# Editing a nanobody against an FkbM family methyltransferase

The target was an FkbM family methyltransferase from Alphaproteobacteria.

Target sequence: MRIGGDGDGGYLIPNDLDGIEFCFSPGVSEIAHFEEHLARDYSVKSFMADASVENPPIKGDFFSFEKKFLGTKNSQDFMRLESWLDAKQDQIGTTDLILQMDIEGAEYDVLIDTSSDALRRFRIIVIEFHKLDMIFDRSSLQLLRPIIEKLTNDFVVAHLHPNNYRPFSSNHSIKIPNVLEVTFLRKDRIHDHAEKDVALPHYLDRPNLKEKVDLKMPEIWWNS

Starting nanobody, numbered sequentially along the chain: QVQLAESGGGLVQPGGSLRLSCSASGGIDEFILAGWYRQAPGKQRELVASILNMGEGFTNYADSVKGRFTISRDNVEKRVYLEMNNLKPEDTAVYYCNAQRGVALYWGQGTQVTVSS

Structure prediction before any mutation:
Amino acid sequence: MRIGGDGDGGYLIPNDLDGIEFCFSPGVSEIAHFEEHLARDYSVKSFMADASVENPPIKGDFFSFEKKFLGTKNSQDFMRLESWLDAKQDQIGTTDLILQMDIEGAEYDVLIDTSSDALRRFRIIVIEFHKLDMIFDRSSLQLLRPIIEKLTNDFVVAHLHPNNYRPFSSNHSIKIPNVLEVTFLRKDRIHDHAEKDVALPHYLDRPNLKEKVDLKMPEIWWNS
Amino acid sequence: QVQLAESGGGLVQPGGSLRLSCSASGGIDEFILAGWYRQAPGKQRELVASILNMGEGFTNYADSVKGRFTISRDNVEKRVYLEMNNLKPEDTAVYYCNAQRGVALYWGQGTQVTVSS
Repeated sequence: MRIGGDGDGGYLIPNDLDGIEFCFSPGVSEIAHFEEHLARDYSVKSFMADASVENPPIKGDFFSFEKKFLGTKNSQDFMRLESWLDAKQDQIGTTDLILQMDIEGAEYDVLIDTSSDALRRFRIIVIEFHKLDMIFDRSSLQLLRPIIEKLTNDFVVAHLHPNNYRPFSSNHSIKIPNVLEVTFLRKDRIHDHAEKDVALPHYLDRPNLKEKVDLKMPEIWWNS
Repeated sequence: QVQLAESGGGLVQPGGSLRLSCSASGGIDEFILAGWYRQAPGKQRELVASILNMGEGFTNYADSVKGRFTISRDNVEKRVYLEMNNLKPEDTAVYYCNAQRGVALYWGQGTQVTVSS
């Protein structure tokens, strides 16, 4: 299902919001259509963070804002994602969470810094990966591979969308979008649905297995 | 400007050992990824070893150096090391340190390692 409208700030996520009460939105910037839609239609509260703006794009009882960036250390201007989760623990308890991360290239460091246990607190993770053309640099693959392995160990990819604001980069015959929006669903949610009607694609997890069948099942997820 | 500096290269006999060290202006501990690459004359630059500045410090090695080379880091001295043991003539190359923070990637100037009798 689509949350946050048709333009920038809207994302396709699994229709699996039951029991979710909170969203973490680092890099909110000037647009909070996703967070507003979640609050209005699903009663989801959003914790927002961005040090590049003085004020949040939206205010109200369902919105919280901190003027900080995410990073790998806690400081005056930066916080770790895991420290942010800990600081909100009294409110969030053991509920499943949404992460919507759009932090302009810091996502790689933040994902490495955040423990798998902390990432598993999120049922749904939405990430904009920036400067993905760095994959053409073989040294950057040493960063990307462990990130992909960490995420696909506990999550499946539910949706991929290249960002149309940036052209694709090419090297030889391979084209890669410079910015890619990815939606992840925690694997335990697949078991909850797997015997009913859905088998998700595992191309990041098991690339050579049943590729045609895997591709068909994501569309069923989106339509249900 | 971030600058990386390598040290510890030199001439060594086959079977010998060297320890390479890499530092960064501002501290190598500020970089989530650090690694060592090498380039022999007429060959492409290749990964030797890499290490993440996280958790268990995930490491990766080229097959040709596994069991002989060890990458490590010291967050107190703010250095990344490559311990090279049982050196072979095939290990002769310029060795480069690299480091990455977010999407920003940096390279050192390189240090020569020569394994010759």

All structures and binding outcomes here were predicted by a model, and none was measured in an experiment.

## Candidate 1

The binder edits Asp29→Asn + Ile32→Phe + Val103→Ile underperformed the starting design in silico and were dropped. The model could not place this candidate reliably. Originally, Asp29 in CDR1 had formed a salt bridge with target Lys73, which neutral asparagine cannot do. Ile32 had packed against target Asp109, Ile112 and Leu143, and Val103 in CDR3 against target Gly105, Tyr108, Lys131 and Met134. Larger side chains may have crowded either site.

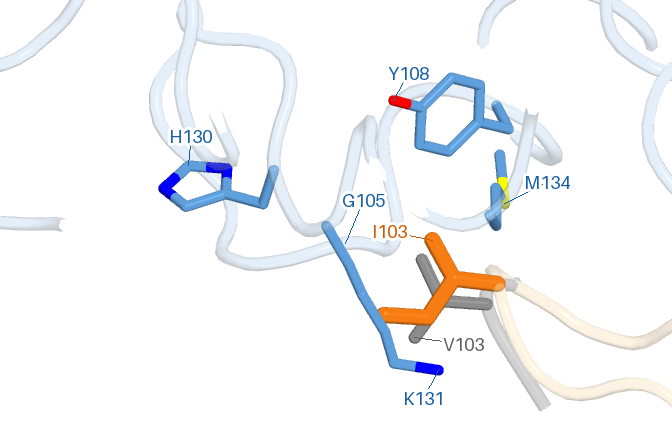
Val103→Ile laid onto the earlier pose near target Tyr108 and Lys131, with the old side chain gray, the new one orange and target residues blue. Each close-up shows one of several predicted models, with close polar atoms joined by dashes; some don't hold up in repeat predictions, and the text doesn't count them.

## Candidate 2

Met54→Gly + Phe58→Leu + Asn98→Leu was expected to be a stronger binder and became the best design so far. In CDR2, Gly54 grazed target Ile112 much as methionine had, and Leu58 gained a light touch on target Pro146. In CDR3, Leu98 gave up asparagine's hydrogen bond to target Ser139. Other packing contacts were both gained and lost, so the contacts did not clearly explain the improvement.

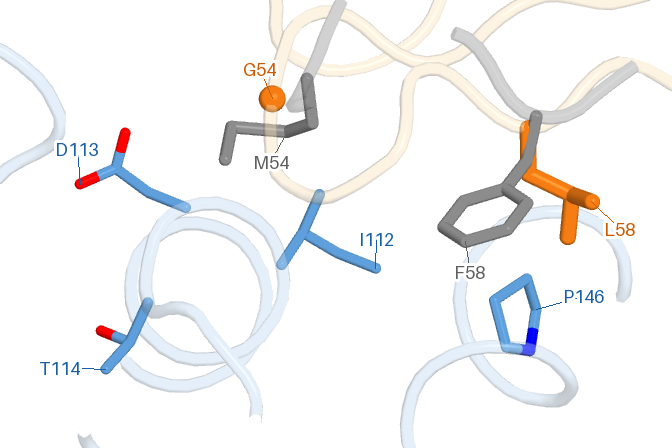
Met54→Gly + Phe58→Leu near target Ile112, Asp113 and Pro146.

## Candidate 3

Leu52→Phe + Gly55→Trp + Gln100→Tyr was predicted to be very harmful and was rejected. No dependable pose emerged. In CDR2, Leu52 had rested on target Ile112 and Pro146, while Gly55 had made a backbone-to-backbone hydrogen bond with that same isoleucine. Gln100 in CDR3 had only skimmed the target. Three new aromatic rings may have been too bulky, particularly where glycine had let the backbones approach closely.

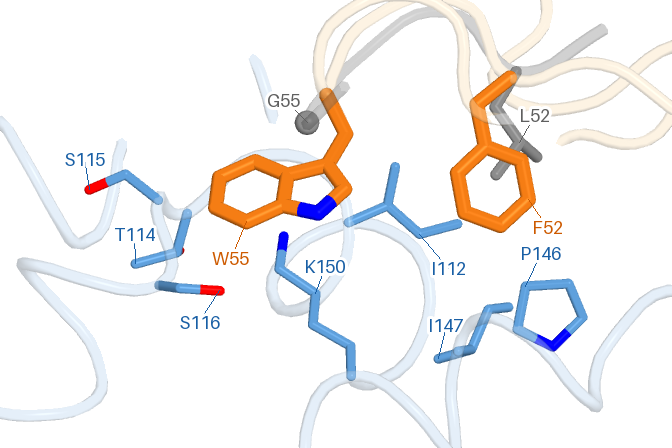
Gly55→Trp + Leu52→Phe near target Ile112, Ser115 and Pro146.

## Candidate 4

By the model, Ile32→Thr + Gly54→Arg + Val103→Met was far less likely to bind, and it was set aside. Its placement was uncertain. Threonine offered less hydrophobic surface where Ile32 had met target Ile112 and Leu143, and arginine added a long, charged side chain to CDR2. Methionine may also have fitted poorly where compact Val103 had lain against target Tyr108, Lys131, Met134 and Ile135.

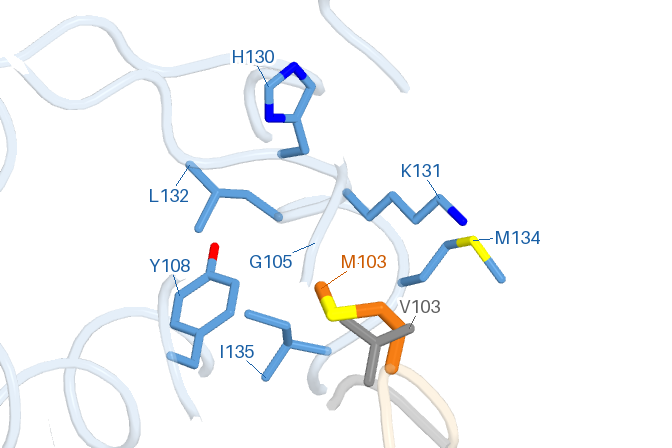
Val103→Met near target Tyr108, Lys131, Met134 and Ile135.

## Candidate 5

Leu33→Ile + Leu52→Tyr + Gly55→Glu outperformed the best design so far by a wide margin in silico and replaced it. The pose shifted, and binder residue 33 in CDR1 moved from target Gln142 to Ile112. Tyr52 kept leucine's contacts with target Ile112 and Pro146, reached Ile147, and hydrogen-bonded to the backbone of Leu143. A ring tipped with a hydroxyl plausibly suited this hydrophobic patch with an accessible backbone.

Glu55 traded glycine's backbone hydrogen bond for a salt bridge with target Arg80, though it lay near the like-charged target Glu82. The unedited binder Glu56 gained bonds to target Ser116 and Lys150, while Asp29 lost its bridge to target Lys73. With so much rearranged, no single edit could take the credit.

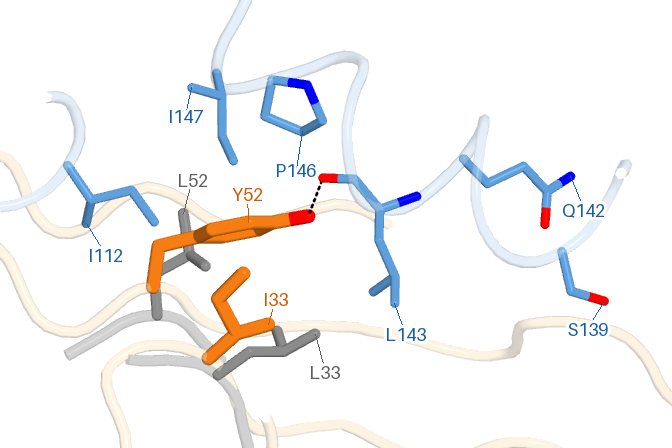
Leu52→Tyr + Leu33→Ile near target Ile112, Leu143, Pro146 and Ile147.

## Candidate 6

The CDR2 edits Asn53→Asp + Glu56→Tyr + Leu58→Phe were inferior by the score and were not kept. Glu56 had hydrogen-bonded to the side chain and backbone of target Ser116 and paired with Lys150, whereas tyrosine merely leaned on target Ser115. Binder Glu30 also lost its bridge to target Lys73. These polar losses probably outweighed the new packing of Phe58 on target Pro146. Residue 53 remained marginal.

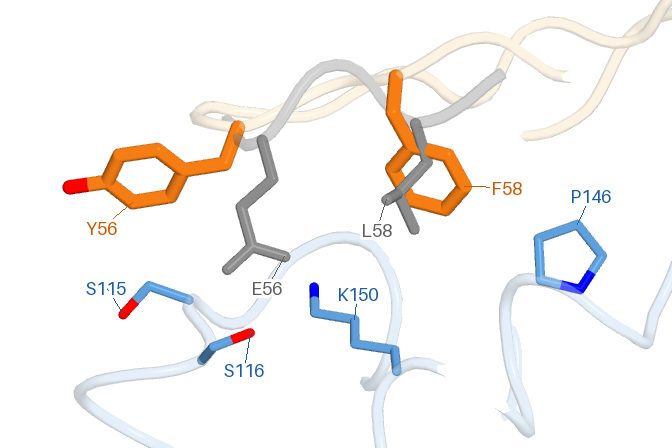
Glu56→Tyr + Leu58→Phe near target Ser115, Ser116, Pro146 and Lys150.

## Candidate 7

Glu30→Arg + Ser50→Gly + Gly102→Ile was expected to be a much weaker binder and was discarded. The model settled on no convincing arrangement. Arginine put a positive charge where Glu30 had paired with target Lys73, inviting repulsion. Gly102 in CDR3 had hydrogen-bonded through its backbone to target Asp109, an approach that a branched side chain could obstruct. Ser50 had made little contact.

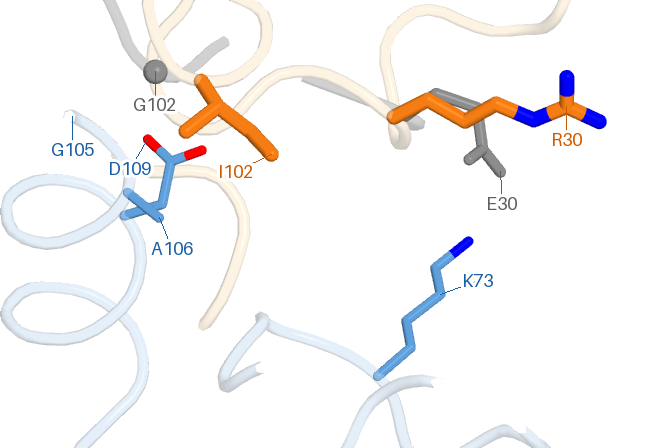
Gly102→Ile + Glu30→Arg laid onto the earlier pose near target Lys73, Gly105 and Asp109.

## Candidate 8

Asn53→Phe + Glu55→Asp + Arg101→Tyr underperformed badly in silico and went no further. Asp55 kept the salt bridge to target Arg80, but the shorter acid lay close to target Asp113 as well as Glu82, which may have added repulsion. Neither new ring packed firmly. Tyr101 in CDR3 also removed a positive charge from beside target Asp109, another possible cost.

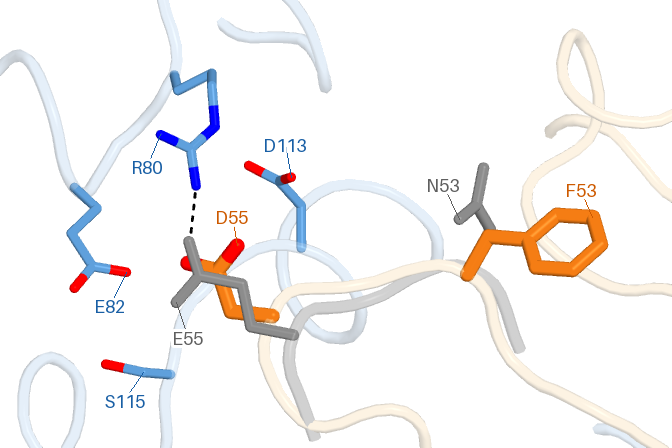
Glu55→Asp + Asn53→Phe near target Arg80, Glu82 and Asp113.

## Candidate 9

The model rated Tyr52→Leu + Glu56→Phe + Leu105→Glu far less likely to bind, so the best design so far stood. No trustworthy pose was found. Leucine lacked the hydroxyl with which Tyr52 could bond to the backbone of target Leu143, and phenylalanine could not reproduce Glu56's polar links to target Ser116 and Lys150. In CDR3, Glu105 introduced a charge where leucine had brushed the hydrophobic target Leu143.

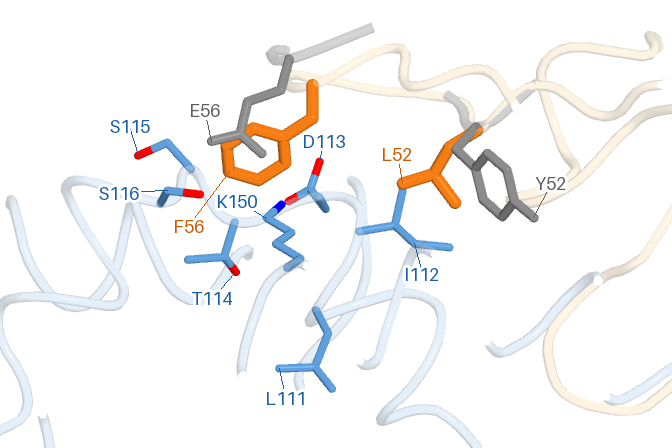
Tyr52→Leu + Glu56→Phe laid onto the earlier pose near target Ile112, Ser116 and Lys150.

## Candidate 10

Ala34→Leu + Asn53→Asp + Gly57→Pro was predicted to be helpful and became the best design so far. Leu34 in CDR1 and Pro57 in CDR2 made no lasting target contact, and Asp53 only grazed target Ile112. Elsewhere, binder Ile32, Ile33 and Glu55 gained packing on target Asp113, Leu143 and Ser115, respectively, while Glu56 lost its bridge to target Lys150 and Val103 left target Met134.

The benefit may have been indirect, since proline restricts a loop's backbone and leucine can fill space within the binder. Asn53→Asp had also appeared in the weaker-scoring candidate 6, so its own contribution was unclear.

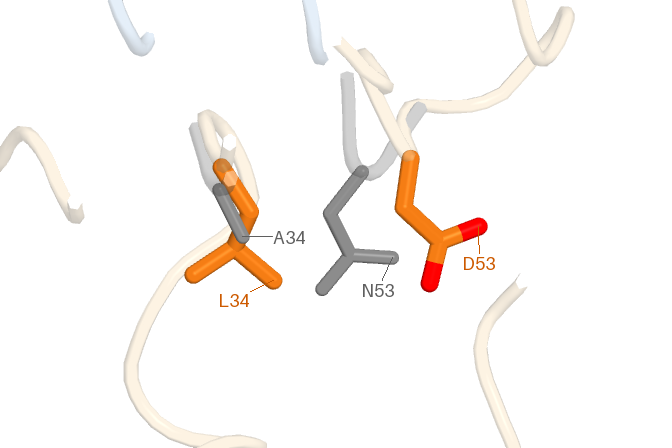
Asn53→Asp + Ala34→Leu, with no target residue close enough to be drawn.

## Candidate 11

By the score, Glu30→Gly + Ile33→Thr + Tyr52→Gln was inferior, and it was dropped. Glycine removed the salt bridge to target Lys73. Ile33 had spanned target Tyr108, Asp109, Ile112 and Leu143, but threonine reached only the last. Gln52 preserved the hydrogen bond to the backbone of target Leu143 yet packed only on target Ile112, suggesting that this bond was only part of what tyrosine offered.

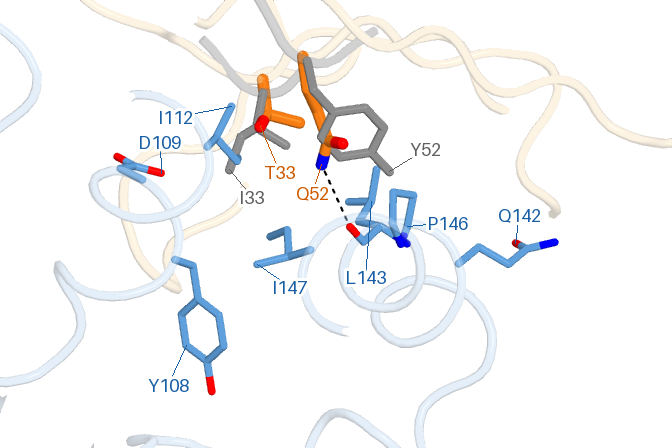
Tyr52→Gln + Ile33→Thr near target Tyr108, Ile112, Leu143 and Pro146.

## Candidate 12

Ile32→Asn + Tyr52→Ser + Leu105→Phe was predicted to be severely harmful and was rejected. The complex could not be modelled with confidence. Ile32 had covered target Thr72, Asp109, Ile112 and Asp113, and Tyr52 had covered target Ile112, Leu143, Pro146 and Ile147. Small polar replacements probably stripped hydrophobic packing from both. Phe105 added bulk at a site of only light contact.

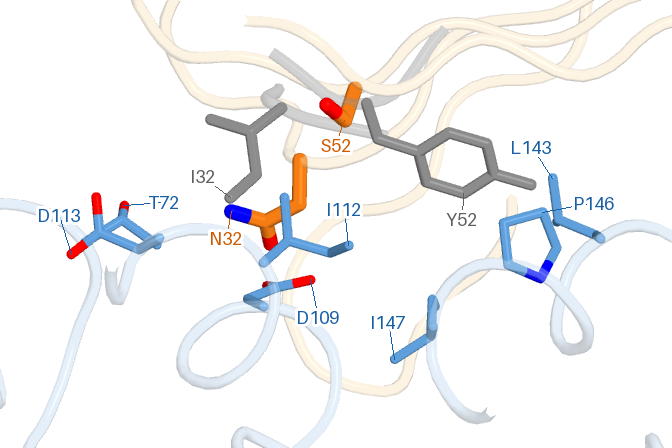
Ile32→Asn + Tyr52→Ser laid onto the earlier pose near target Asp109, Ile112 and Leu143.

## Candidate 13

Tyr52→Leu + Glu55→Gly + Val103→Thr was expected to bind more weakly and was not carried forward. Leu52 retained only target Ile112 and Pro146, with no hydrogen bond. Gly55 lost the bridge to target Arg80, and neighboring binder Glu56 loosened its hold on target Ser116. Thr103, shaped much like valine, kept the same packing partners, so CDR2 seemed the likelier source of the decline.

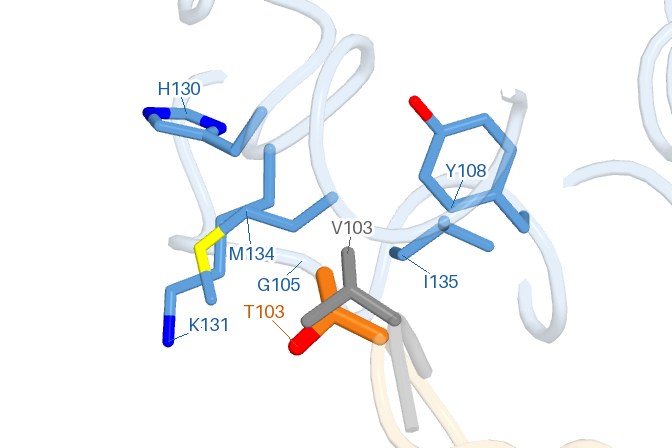
Val103→Thr near target Gly105, Tyr108 and Lys131.

## Candidate 14

Ile33→Val + Gly54→Met + Glu55→Thr heavily underperformed the best design so far in silico and was abandoned. Valine, one carbon shorter than isoleucine, kept only target Leu143 as a partner. Met54 gained packing on target Ile112 and Lys150, but Thr55 lost the bridge to target Arg80. Binder Glu30 and Glu56 also lost bonds to target Lys73 and Ser116, hinting that the loops had been displaced.

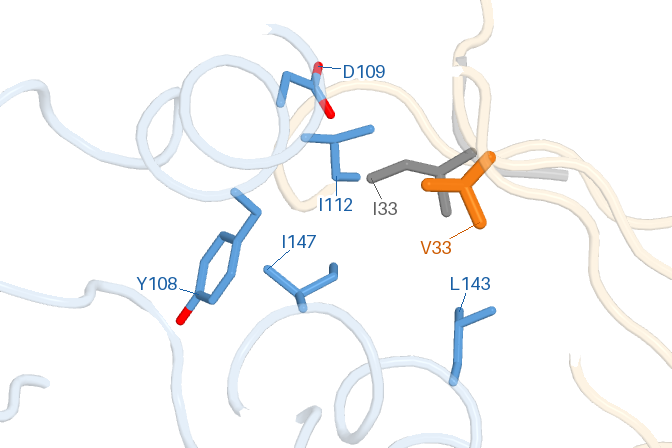
Ile33→Val near target Tyr108, Asp109, Ile112 and Leu143.

## Candidate 15

Tyr52→Phe + Glu55→Leu + Glu56→Ile was much less likely to bind, by the model, and was discarded. It yielded no reliable pose. The edits removed a hydroxyl and two carboxylates from CDR2, where the old residues had bonded to the backbone of target Leu143, to Arg80 and to Ser116. Hydrophobic surface apparently could not replace these polar contacts.

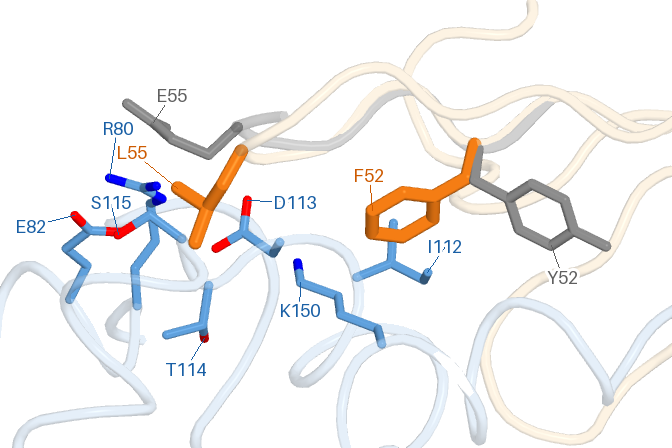
Glu55→Leu + Tyr52→Phe laid onto the earlier pose near target Arg80, Ile112 and Ser115.

## Candidate 16

Asp29→Val + Asp53→Val + Glu55→Thr was predicted to be harmless but no real improvement, so the best design so far stayed. Both aspartates had been peripheral, and the valines made little or no contact. Thr55 exchanged the bridge to target Arg80, and the unfavorable proximity to Glu82, for a hydrogen bond to the backbone of target Asp113. The bridge thus appeared replaceable, and Thr55 alone was unlikely to explain candidate 14.

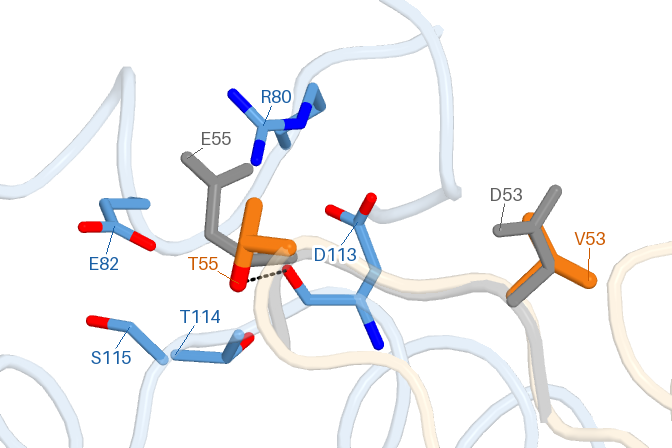
Glu55→Thr + Asp53→Val near target Arg80, Glu82 and Asp113.

## The resulting design and what the predictions favor

Candidate 10, which included the edits of candidates 2 and 5, was the best overall. It was far superior to the start by the score, with a confidently predicted interface.

Final sequence: QVQLAESGGGLVQPGGSLRLSCSASGGIDEFIILGWYRQAPGKQRELVASIYDGEEPLTNYADSVKGRFTISRDNVEKRVYLEMNNLKPEDTAVYYCLAQRGVALYWGQGTQVTVSS

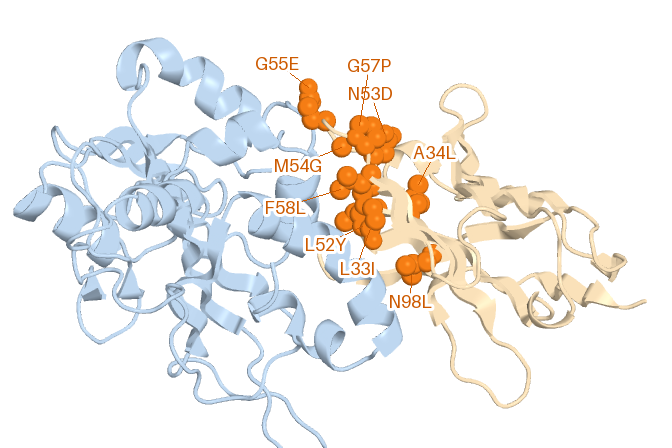
The whole final complex, with the target pale blue, the binder pale orange and side chains that differ from the start as orange spheres.

Because edits always came in groups, preferences at single positions remain inferences. The predictions favor hydrophobic cover over the target's helical surface around Ile112, Leu143, Pro146 and Ile147. On the binder, that means isoleucine at 32 and 33, and tyrosine at 52 for both broad packing and a backbone hydrogen bond. Leu98 and Gln100 add packing on target Leu143, while framework Tyr37, Leu47 and Asn60 meet target Ser139, Gln142 and Pro146.

Around this core, the predictions favor binder Glu30 facing target Lys73, Glu56 bonding to target Ser116, and glutamate or possibly threonine at 55. They also favor small residues in CDR3: Gly102 by target Asp109 and Val103 against target Tyr108. Gly54, Leu34 and Pro57 accompanied predicted gains despite little direct contact.

The changes to avoid, on these predictions, are shrinking binder residues 32, 33 or 52, adding bulk at 54, 102 or 103, reversing the charge at 30, making 55 or 56 hydrophobic, and shortening the acid at 55 so that it nears target Asp113.